# Mutating a minibinder against a winged helix-turn-helix protein

The target, a winged helix-turn-helix domain-containing protein from Halorutilus salinus (possibly one domain of it): MSEAETKGDTEPYAEDSVLTAVFGNHAEPKILAALLSEPDQDMNVTRIAELAGVSRKTVYEHLDRFVELGLVEQPREVAGSKMYVIDTEDDAAEKLADFEWGMIDRVAELRE

The starting 70-residue minibinder: MTREERDKKLAELAARPPENPEDADKFLEDFQKVLEEDVGGYSEEKRGELFEIFFNFLANLKKAKEAAAQ

Modelled complex:
Amino acid sequence: MSEAETKGDTEPYAEDSVLTAVFGNHAEPKILAALLSEPDQDMNVTRIAELAGVSRKTVYEHLDRFVELGLVEQPREVAGSKMYVIDTEDDAAEKLADFEWGMIDRVAELRE
Amino acid sequence: MTREERDKKLAELAARPPENPEDADKFLEDFQKVLEEDVGGYSEEKRGELFEIFFNFLANLKKAKEAAAQ
């Protein structure tokens, strides 16, 4: 899609995401959008917060719920930092991704 | 579909958690169809309510999968 813009963009990724366009500029949609943007790479809380455009505290407040639901894998520790990633093999994570994909065209129409 | 019809459908979706994978796919189709017609017309507060409906759907899908695995 717009890889070059994403790579050089200083704005949080989540602000332009499908999930926030549908569900609003709330913490949980923003955090989920950030995690979905890098489904193949685990991230620490600082990186998630940067992509989501929310504070680290806000990320911590919601991540456990996502892990309990199975959307996010149980975190691993790397050099003292917990690392989080979308569990791509989980049914709920698959439905979340399917929903995001299914709304892309409609969201694009809203932004025109 | 009118706004009132969409709201009624959303309430039905929120009240009926999926019991199997086919129900989950149907839920998504119905939920997306409702949103496609008027997602731009909802306030930010209402969009937060839509998120909770969707998130509860995901939570109920997990419960249904756990029950089926036992």
């Amino acid at each position: 899609m717009s890889e070059a813009e994403t790579k050089g963009d200083t704005e949080p990724y989540a602000e332009d995401s499908v999930l926030t366009a549908v569900f609003g500029n709330h913490a949980e949609p923003k955090i989920l959008a950030a995690l979905l943007s890098e489904p193949d790479q685990d991230m620490n809380v600082t990186r998630i917060a940067e992509l989501a455009g929310v504070s680290r505290k806000t990320v911590y407040e919601h991540l456990d719920r996502f892990v309990e639901l199975g959307l996010v894998e149980q975190p691993r520790e790397v050099a003292g930092s917990k690392m989080y990633v979308i569990d791509t093999e989980d049914d709920a994570a698959e439905k979340l991704a399917d929903f995001e994909w299914g709304m892309i065209d409609r969201v694009a129409e809203l932004r025109e | 579909m009118t706004r009132e019809e969409r709201d009624k459908k959303l309430a039905e979706l929120a009240a009926r958690p999926p019991e199997n994978p086919e129900d989950a796919d149907k839920f998504l189709e119905d939920f997306q169809k409702v949103l496609e017609e008027d997602v731009g017309g909802y306030s930010e507060e209402k969009r937060g309510e839509l998120f909770e409906i969707f998130f509860n759907f995901l939570a109920n899908l997990k419960k249904a999968k756990e029950a089926a695995a036992q």

The target's site is mostly helical, with hydrophobic residues such as F23, L69, L96 and F99, the charged E28, R65, D91 and K95, and a loop at G24 to H26. The binder met it mainly with its second and third helices. All structures and outcomes here were computed, not measured. Mutations are always in the binder, and each mutant was compared with the current lead, initially the starting design.

1. E37N changed a residue with no lasting contact, and F51W one that lay against target F23, E28, P29 and L32. The prediction was essentially unchanged. W51 kept those neighbors and added a hydrogen bond to target E28, without evident benefit in this pairing.

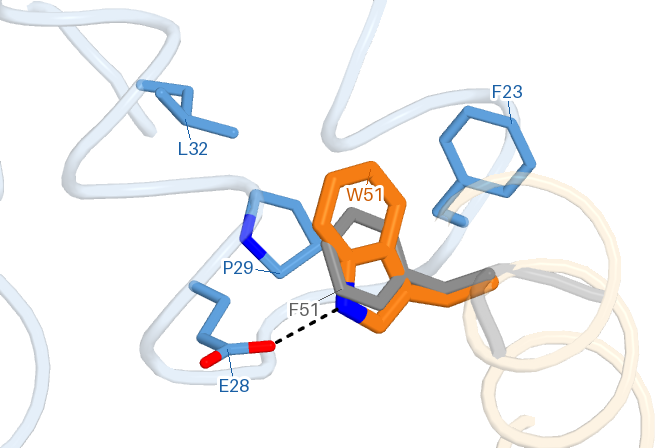
F51W beside target F23, E28, P29 and L32, with the old side chain gray, the new one orange and the target blue. Dashes in these pictures mark polar contacts in a single prediction; the text follows the consensus of the predictions, so the two can differ.

2. Q32K, R47K, L58N and A59E came together. Q32 had touched target M103, R47 had hydrogen-bonded to the backbone of target A21 and V22, L58 had met target L71 and A92, and A59 had grazed target L69. Predicted affinity fell. K47 lost the V22 bond and N58 lost L71, perhaps outweighing E59's new salt bridge to target R65.

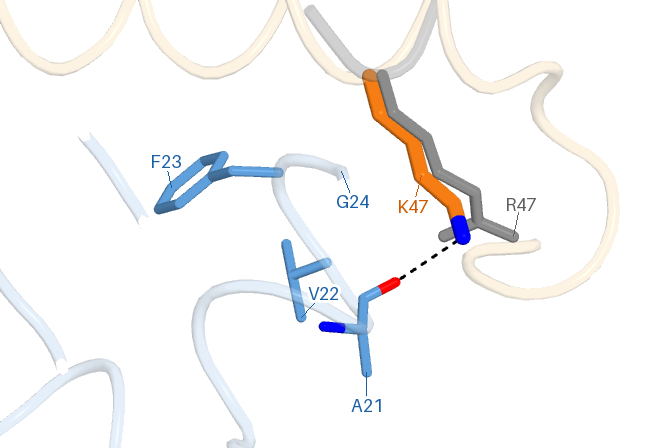
R47K with target A21, V22, F23 and G24.

3. E44D and R47G altered residues bonded to the backbone around the target's loop, while F51W and F55Y altered rings facing target F23 and F66, respectively. The mutant came out ahead in the prediction and became the current lead. D44 kept its loop bonds, W51 hydrogen-bonded to target E28, and Y55 to target R65. With the arginine gone, binder G48 made a backbone bond to target F23, suggesting a closer fit, though no single mutation can take the credit.

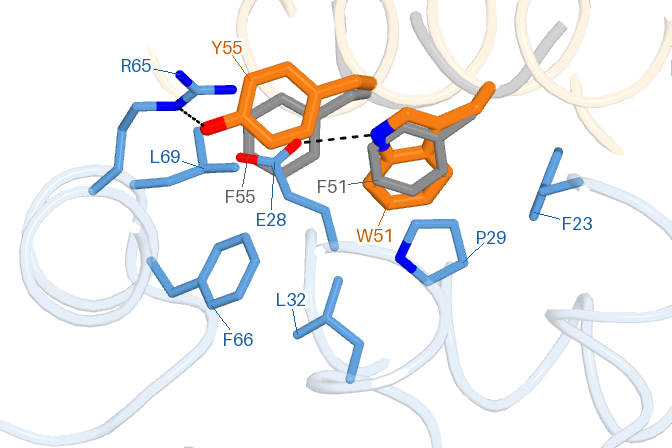
F51W and F55Y with target F23, E28, P29, L32, R65, F66 and L69.

4. L28A and Q32M changed residues touching target F99, while D44E and W51F reverted those bonded to target N25 and E28. The calculation disfavored the set. Both hydrogen bonds disappeared and A28 no longer reached the target, any of which may have contributed.

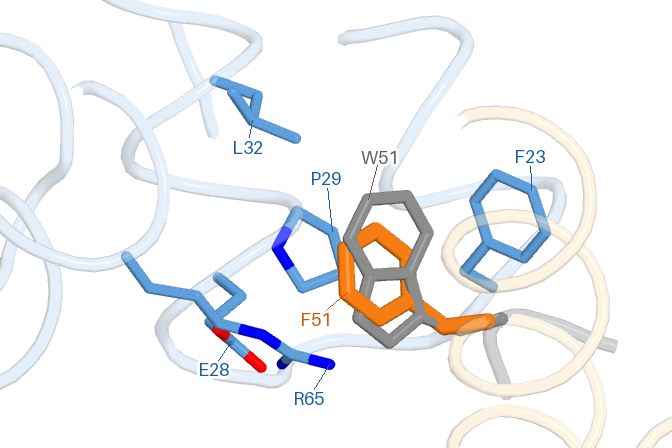
W51F with target F23, E28, P29, L32 and R65.

5. L28F and L61H replaced leucines that rested against target K95 and F99, and target D91, respectively. This pair underperformed in silico. F28 retained only K95 and H61 had no lasting partner, so the rings probably fitted less well.

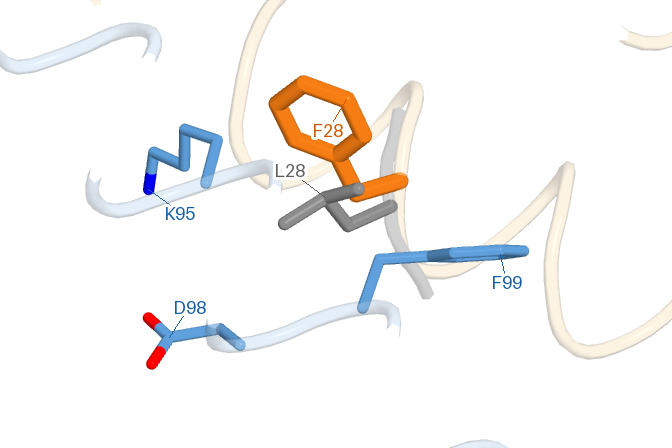
L28F with target K95, D98 and F99.

6. D25E, F31N, D38E and L61F affected, in order, a salt bridge to target K95, contact with target F23 and F99, a backbone bond to target R106, and contact with target D91. The mutant came out behind in the prediction. E25 kept the bridge and F61 added target K95, but N31 and E38 lost their contacts. Removing a ring from a hydrophobic patch was a plausible cost.

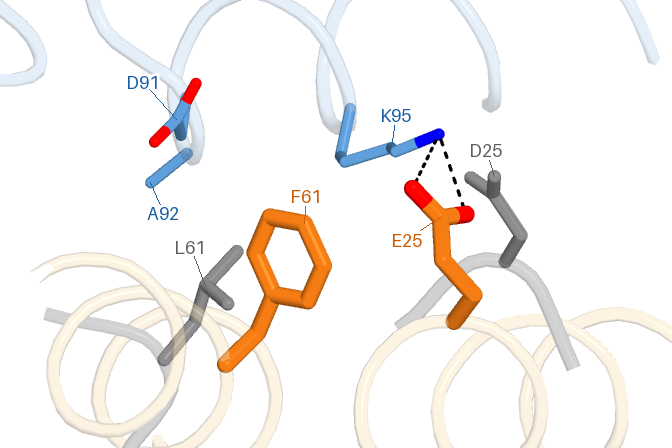
L61F and D25E with target D91, A92 and K95.

7. G40A added a methyl group to a binder loop residue that did not engage the target. Predicted affinity held level, and the current lead stayed. A40 made no contact either.

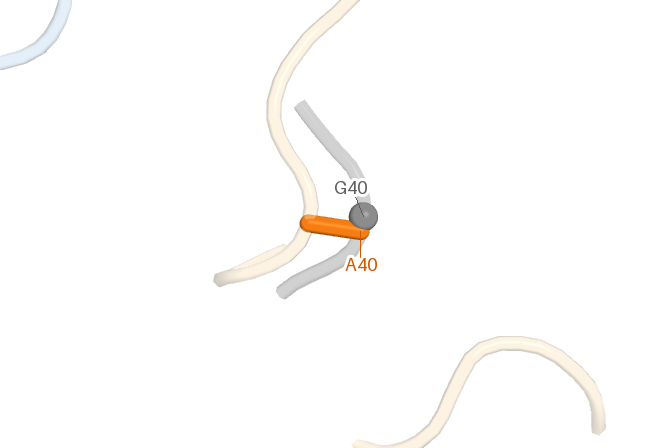
G40A, with no target residue near enough to draw.

8. A24Y, L28Y, F31M and Y55K changed residues that together covered target K95, F99, F23 and the patch around R65. The combination was disfavored by the calculation. Y24 and M31 sat out of contact, while Y28 bonded to target F99's backbone. K55 found a salt bridge to target E28 but gave up R65 and F66, so new polar bonds apparently could not replace the lost packing.

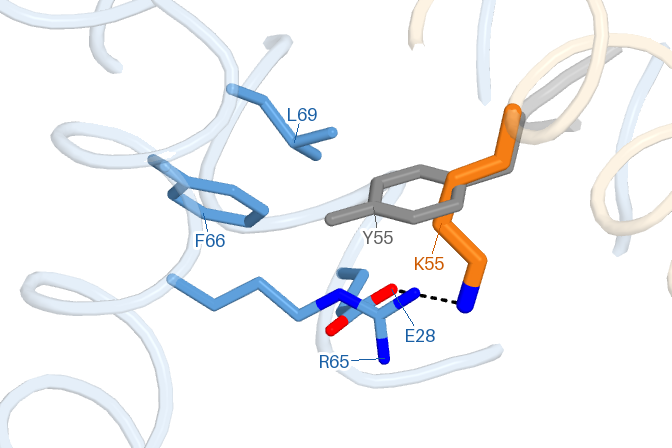
Y55K with target E28, R65, F66 and L69.

9. K62R replaced a lysine that touched target E68 and L69 and bonded to E68's backbone. It performed about the same in silico and was not kept. R62 swapped E68 for a salt bridge to target D90, seemingly an even trade.

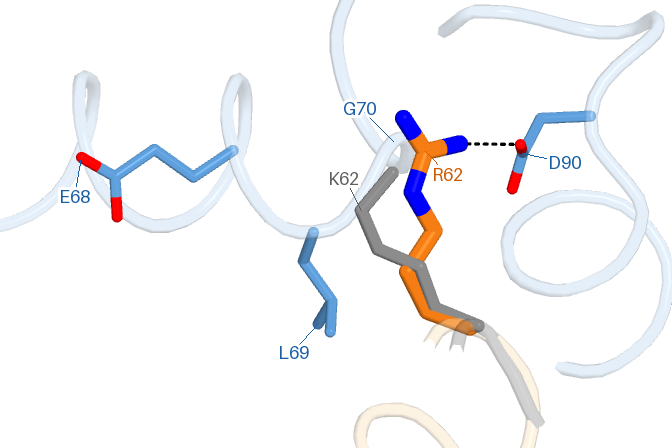
K62R with target E68, L69, G70 and D90.

10. L35F changed a residue against target F99 and M103, and Y55H one against target R65, F66 and L69. Predicted affinity dropped. F35 exchanged F99 for target V22, and H55 kept only L69, probably being too small and polar to cover that patch.

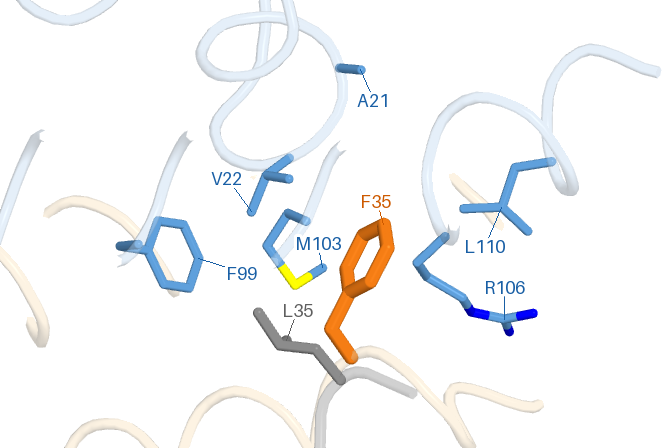
L35F with target A21, V22, F99, M103, R106 and L110.

11. D25W replaced the salt-bridge partner of target K95, and Q32V a residue touching target F99 and M103. The mutant came out far behind in the prediction. W25 still touched the lysine but could not pair with its charge, and V32 no longer reached M103. Either could explain the drop.

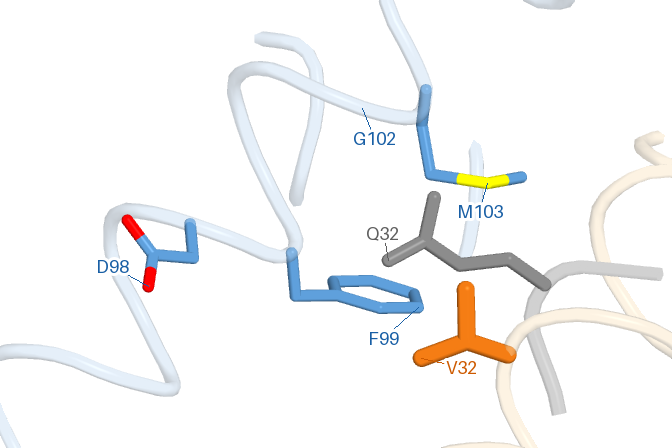
Q32V with target D98, F99, G102 and M103.

12. F31I alone changed the ring lying against target F23 and F99. Predicted affinity fell sharply. I31 only brushed F99, and binder Y55 lost its bond to target R65. A short, branched side chain apparently could not fill the space beside the target's aromatic rings.

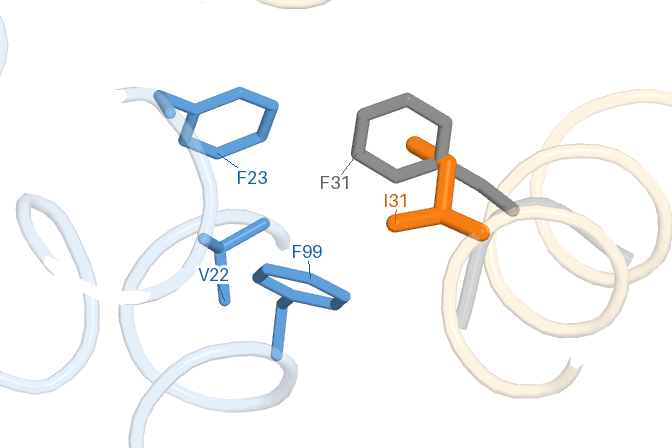
F31I with target V22, F23 and F99, the old binder overlaid on the new pose.

13. F31L changed that same ring, and L61I the leucine against target D91. The calculation disfavored the pair. L31 reached target F99 but not F23, while I61 shifted to target K95. Hydrophobicity alone again seemed insufficient at binder position 31.

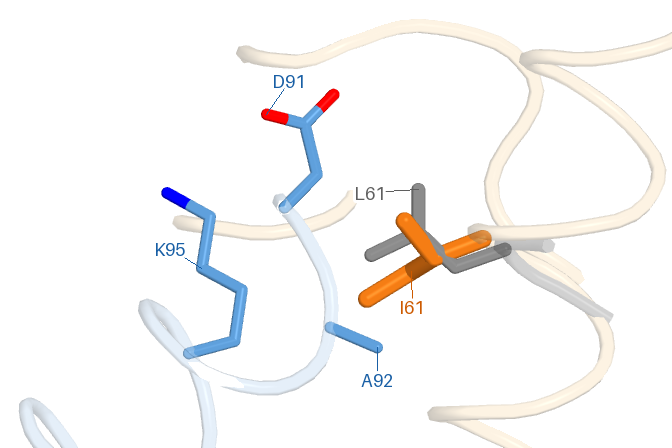
L61I with target D91, A92 and K95.

14. D25N, L35Y, F54E and A59T were combined. D25 had paired with target K95, L35 had touched target F99 and M103, F54 had nestled among target F23, L96 and F99, and A59 had grazed target L69. The mutant underperformed badly in silico. No reliable binding pose emerged, so its contacts are unknown, but placing a charge in that hydrophobic cluster is a likely cause.

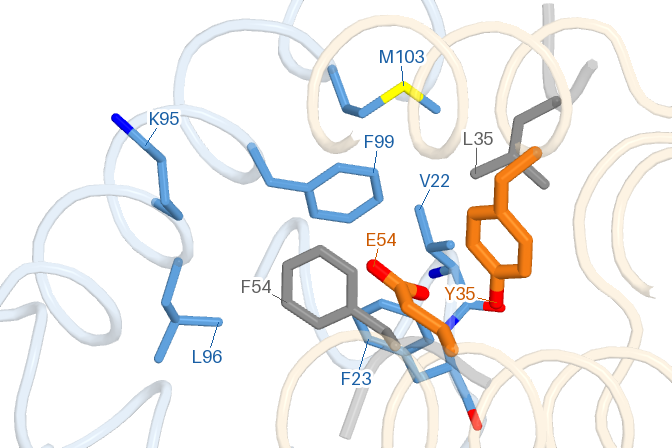
F54E and L35Y with target V22, F23, K95, L96, F99 and M103, the mutant overlaid on the earlier design's pose.

15. D44N and G48I changed residues bonded to the target's backbone at F23, N25 and H26. They came with F54Y in the hydrophobic cluster and K62V beside target E68 and L69. Predicted affinity fell steeply. Y54 kept its neighbors and bonded to target K95's backbone, but N44 lost the loop, I48 lost the F23 bond and V62 lost E68. Bulk at position 48 may have blocked the close approach.

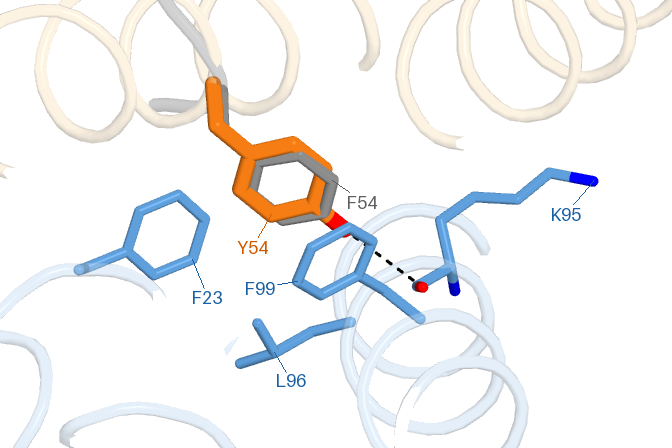
F54Y with target F23, K95, L96 and F99.

16. D25E lengthened the acid paired with target K95, and I53M changed a residue without lasting contact. The mutant outperformed the current lead in silico and replaced it. E25 kept the bridge and also lay along the lysine, while M53 stayed off the target. The longer reach may have helped, though D25E also appeared in the disfavored mutant 6 and was never tested alone.

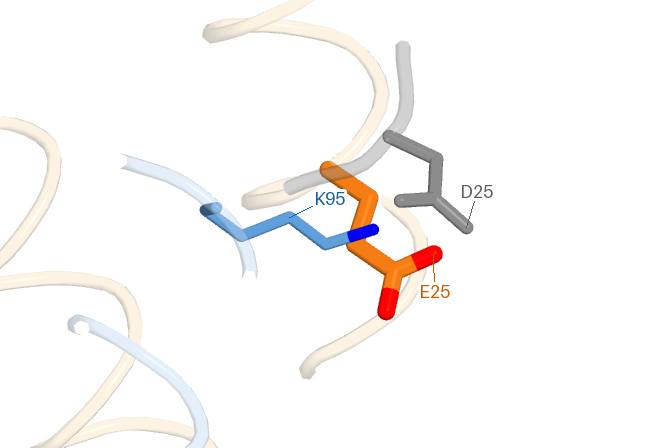
D25E with target K95.

17. A15K changed a residue in the binder's first helix that made no target contact. The calculation favored it, and it became the current lead. K15 made no contact either. Elsewhere, binder D44 gained target G24 and binder F31 lost target F99, but these shifts do not explain the result.

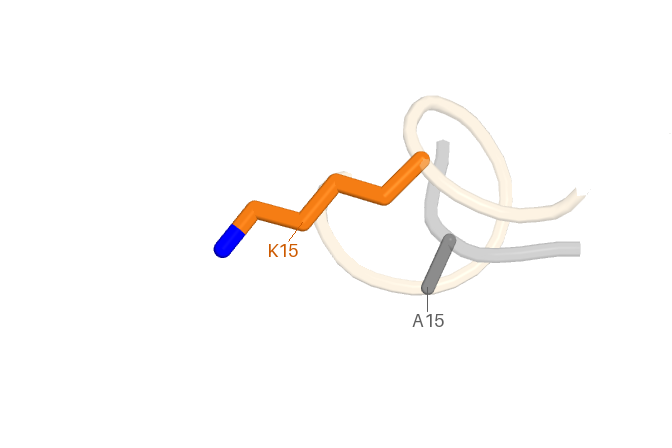
A15K, with no target residue near enough to draw.

18. G47Y replaced a glycine skimming target V22, F23 and H26. K62R replaced a lysine that by now touched target L69, D90 and A92. The pair came out well behind in the prediction. Y47 made fuller contact with the loop, and R62 kept a salt bridge to D90 but lost A92. Since K62R was neutral earlier, crowding by tyrosine is a reasonable suspect, although the lysine's surroundings had changed.

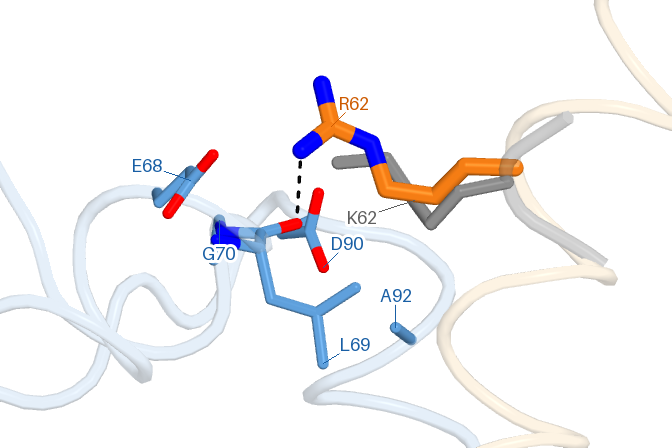
K62R with target E68, L69, G70, D90 and A92.

19. L61V shortened the leucine against target D91 and K95, and K62R again replaced the lysine bridged to target D90. The calculation strongly disfavored this mutant. V61 traded K95 for target A92, and R62 lost the bridge, only grazing target E68. Together they seem to have loosened this end of the interface.

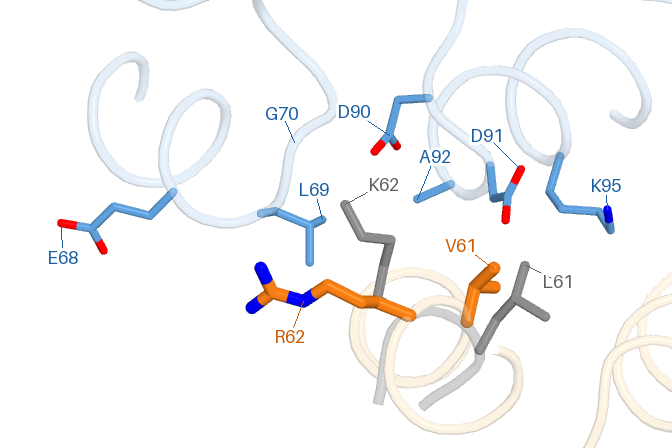
K62R and L61V with target E68, L69, G70, D90, D91, A92 and K95.

The best design overall was mutant 17, which carried A15K, D25E, E44D, R47G, F51W, I53M and F55Y. It came out far ahead of the start in the prediction, with a confidently modelled interface.

Its sequence: MTREERDKKLAELAKRPPENPEDAEKFLEDFQKVLEEDVGGYSDEKGGELWEMFYNFLANLKKAKEAAAQ

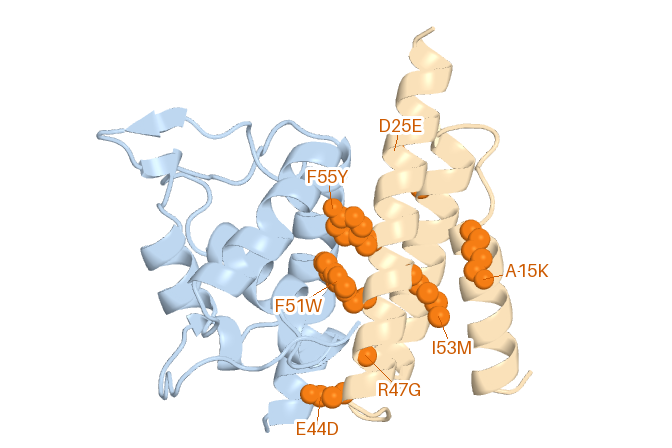
The final complex, with the target pale blue, the binder pale orange and side chains that differ from the start as orange spheres.

For this target, the predictions favor an aromatic core: binder F31 and F54 against target F23, W51 beside target E28, and Y55 across target R65, F66 and L69. Leucines at binder positions 28, 35, 58 and 61 surround it. At the target's loop, they favor binder D44 with glycines at 47 and 48. At the rim, they favor complementary charges, with binder E25 facing target K95 and binder K62 and K65 facing target D90 and D91.

The clearest thing to avoid is replacing binder F31, the one position where a lone mutation sharply lowered predicted affinity. On evidence from combined mutations, the predictions also disfavor a charge at 54, bulky hydrophobic groups at 47 or 48, lysine or histidine at 55, replacing L61, and losing the acid at 25.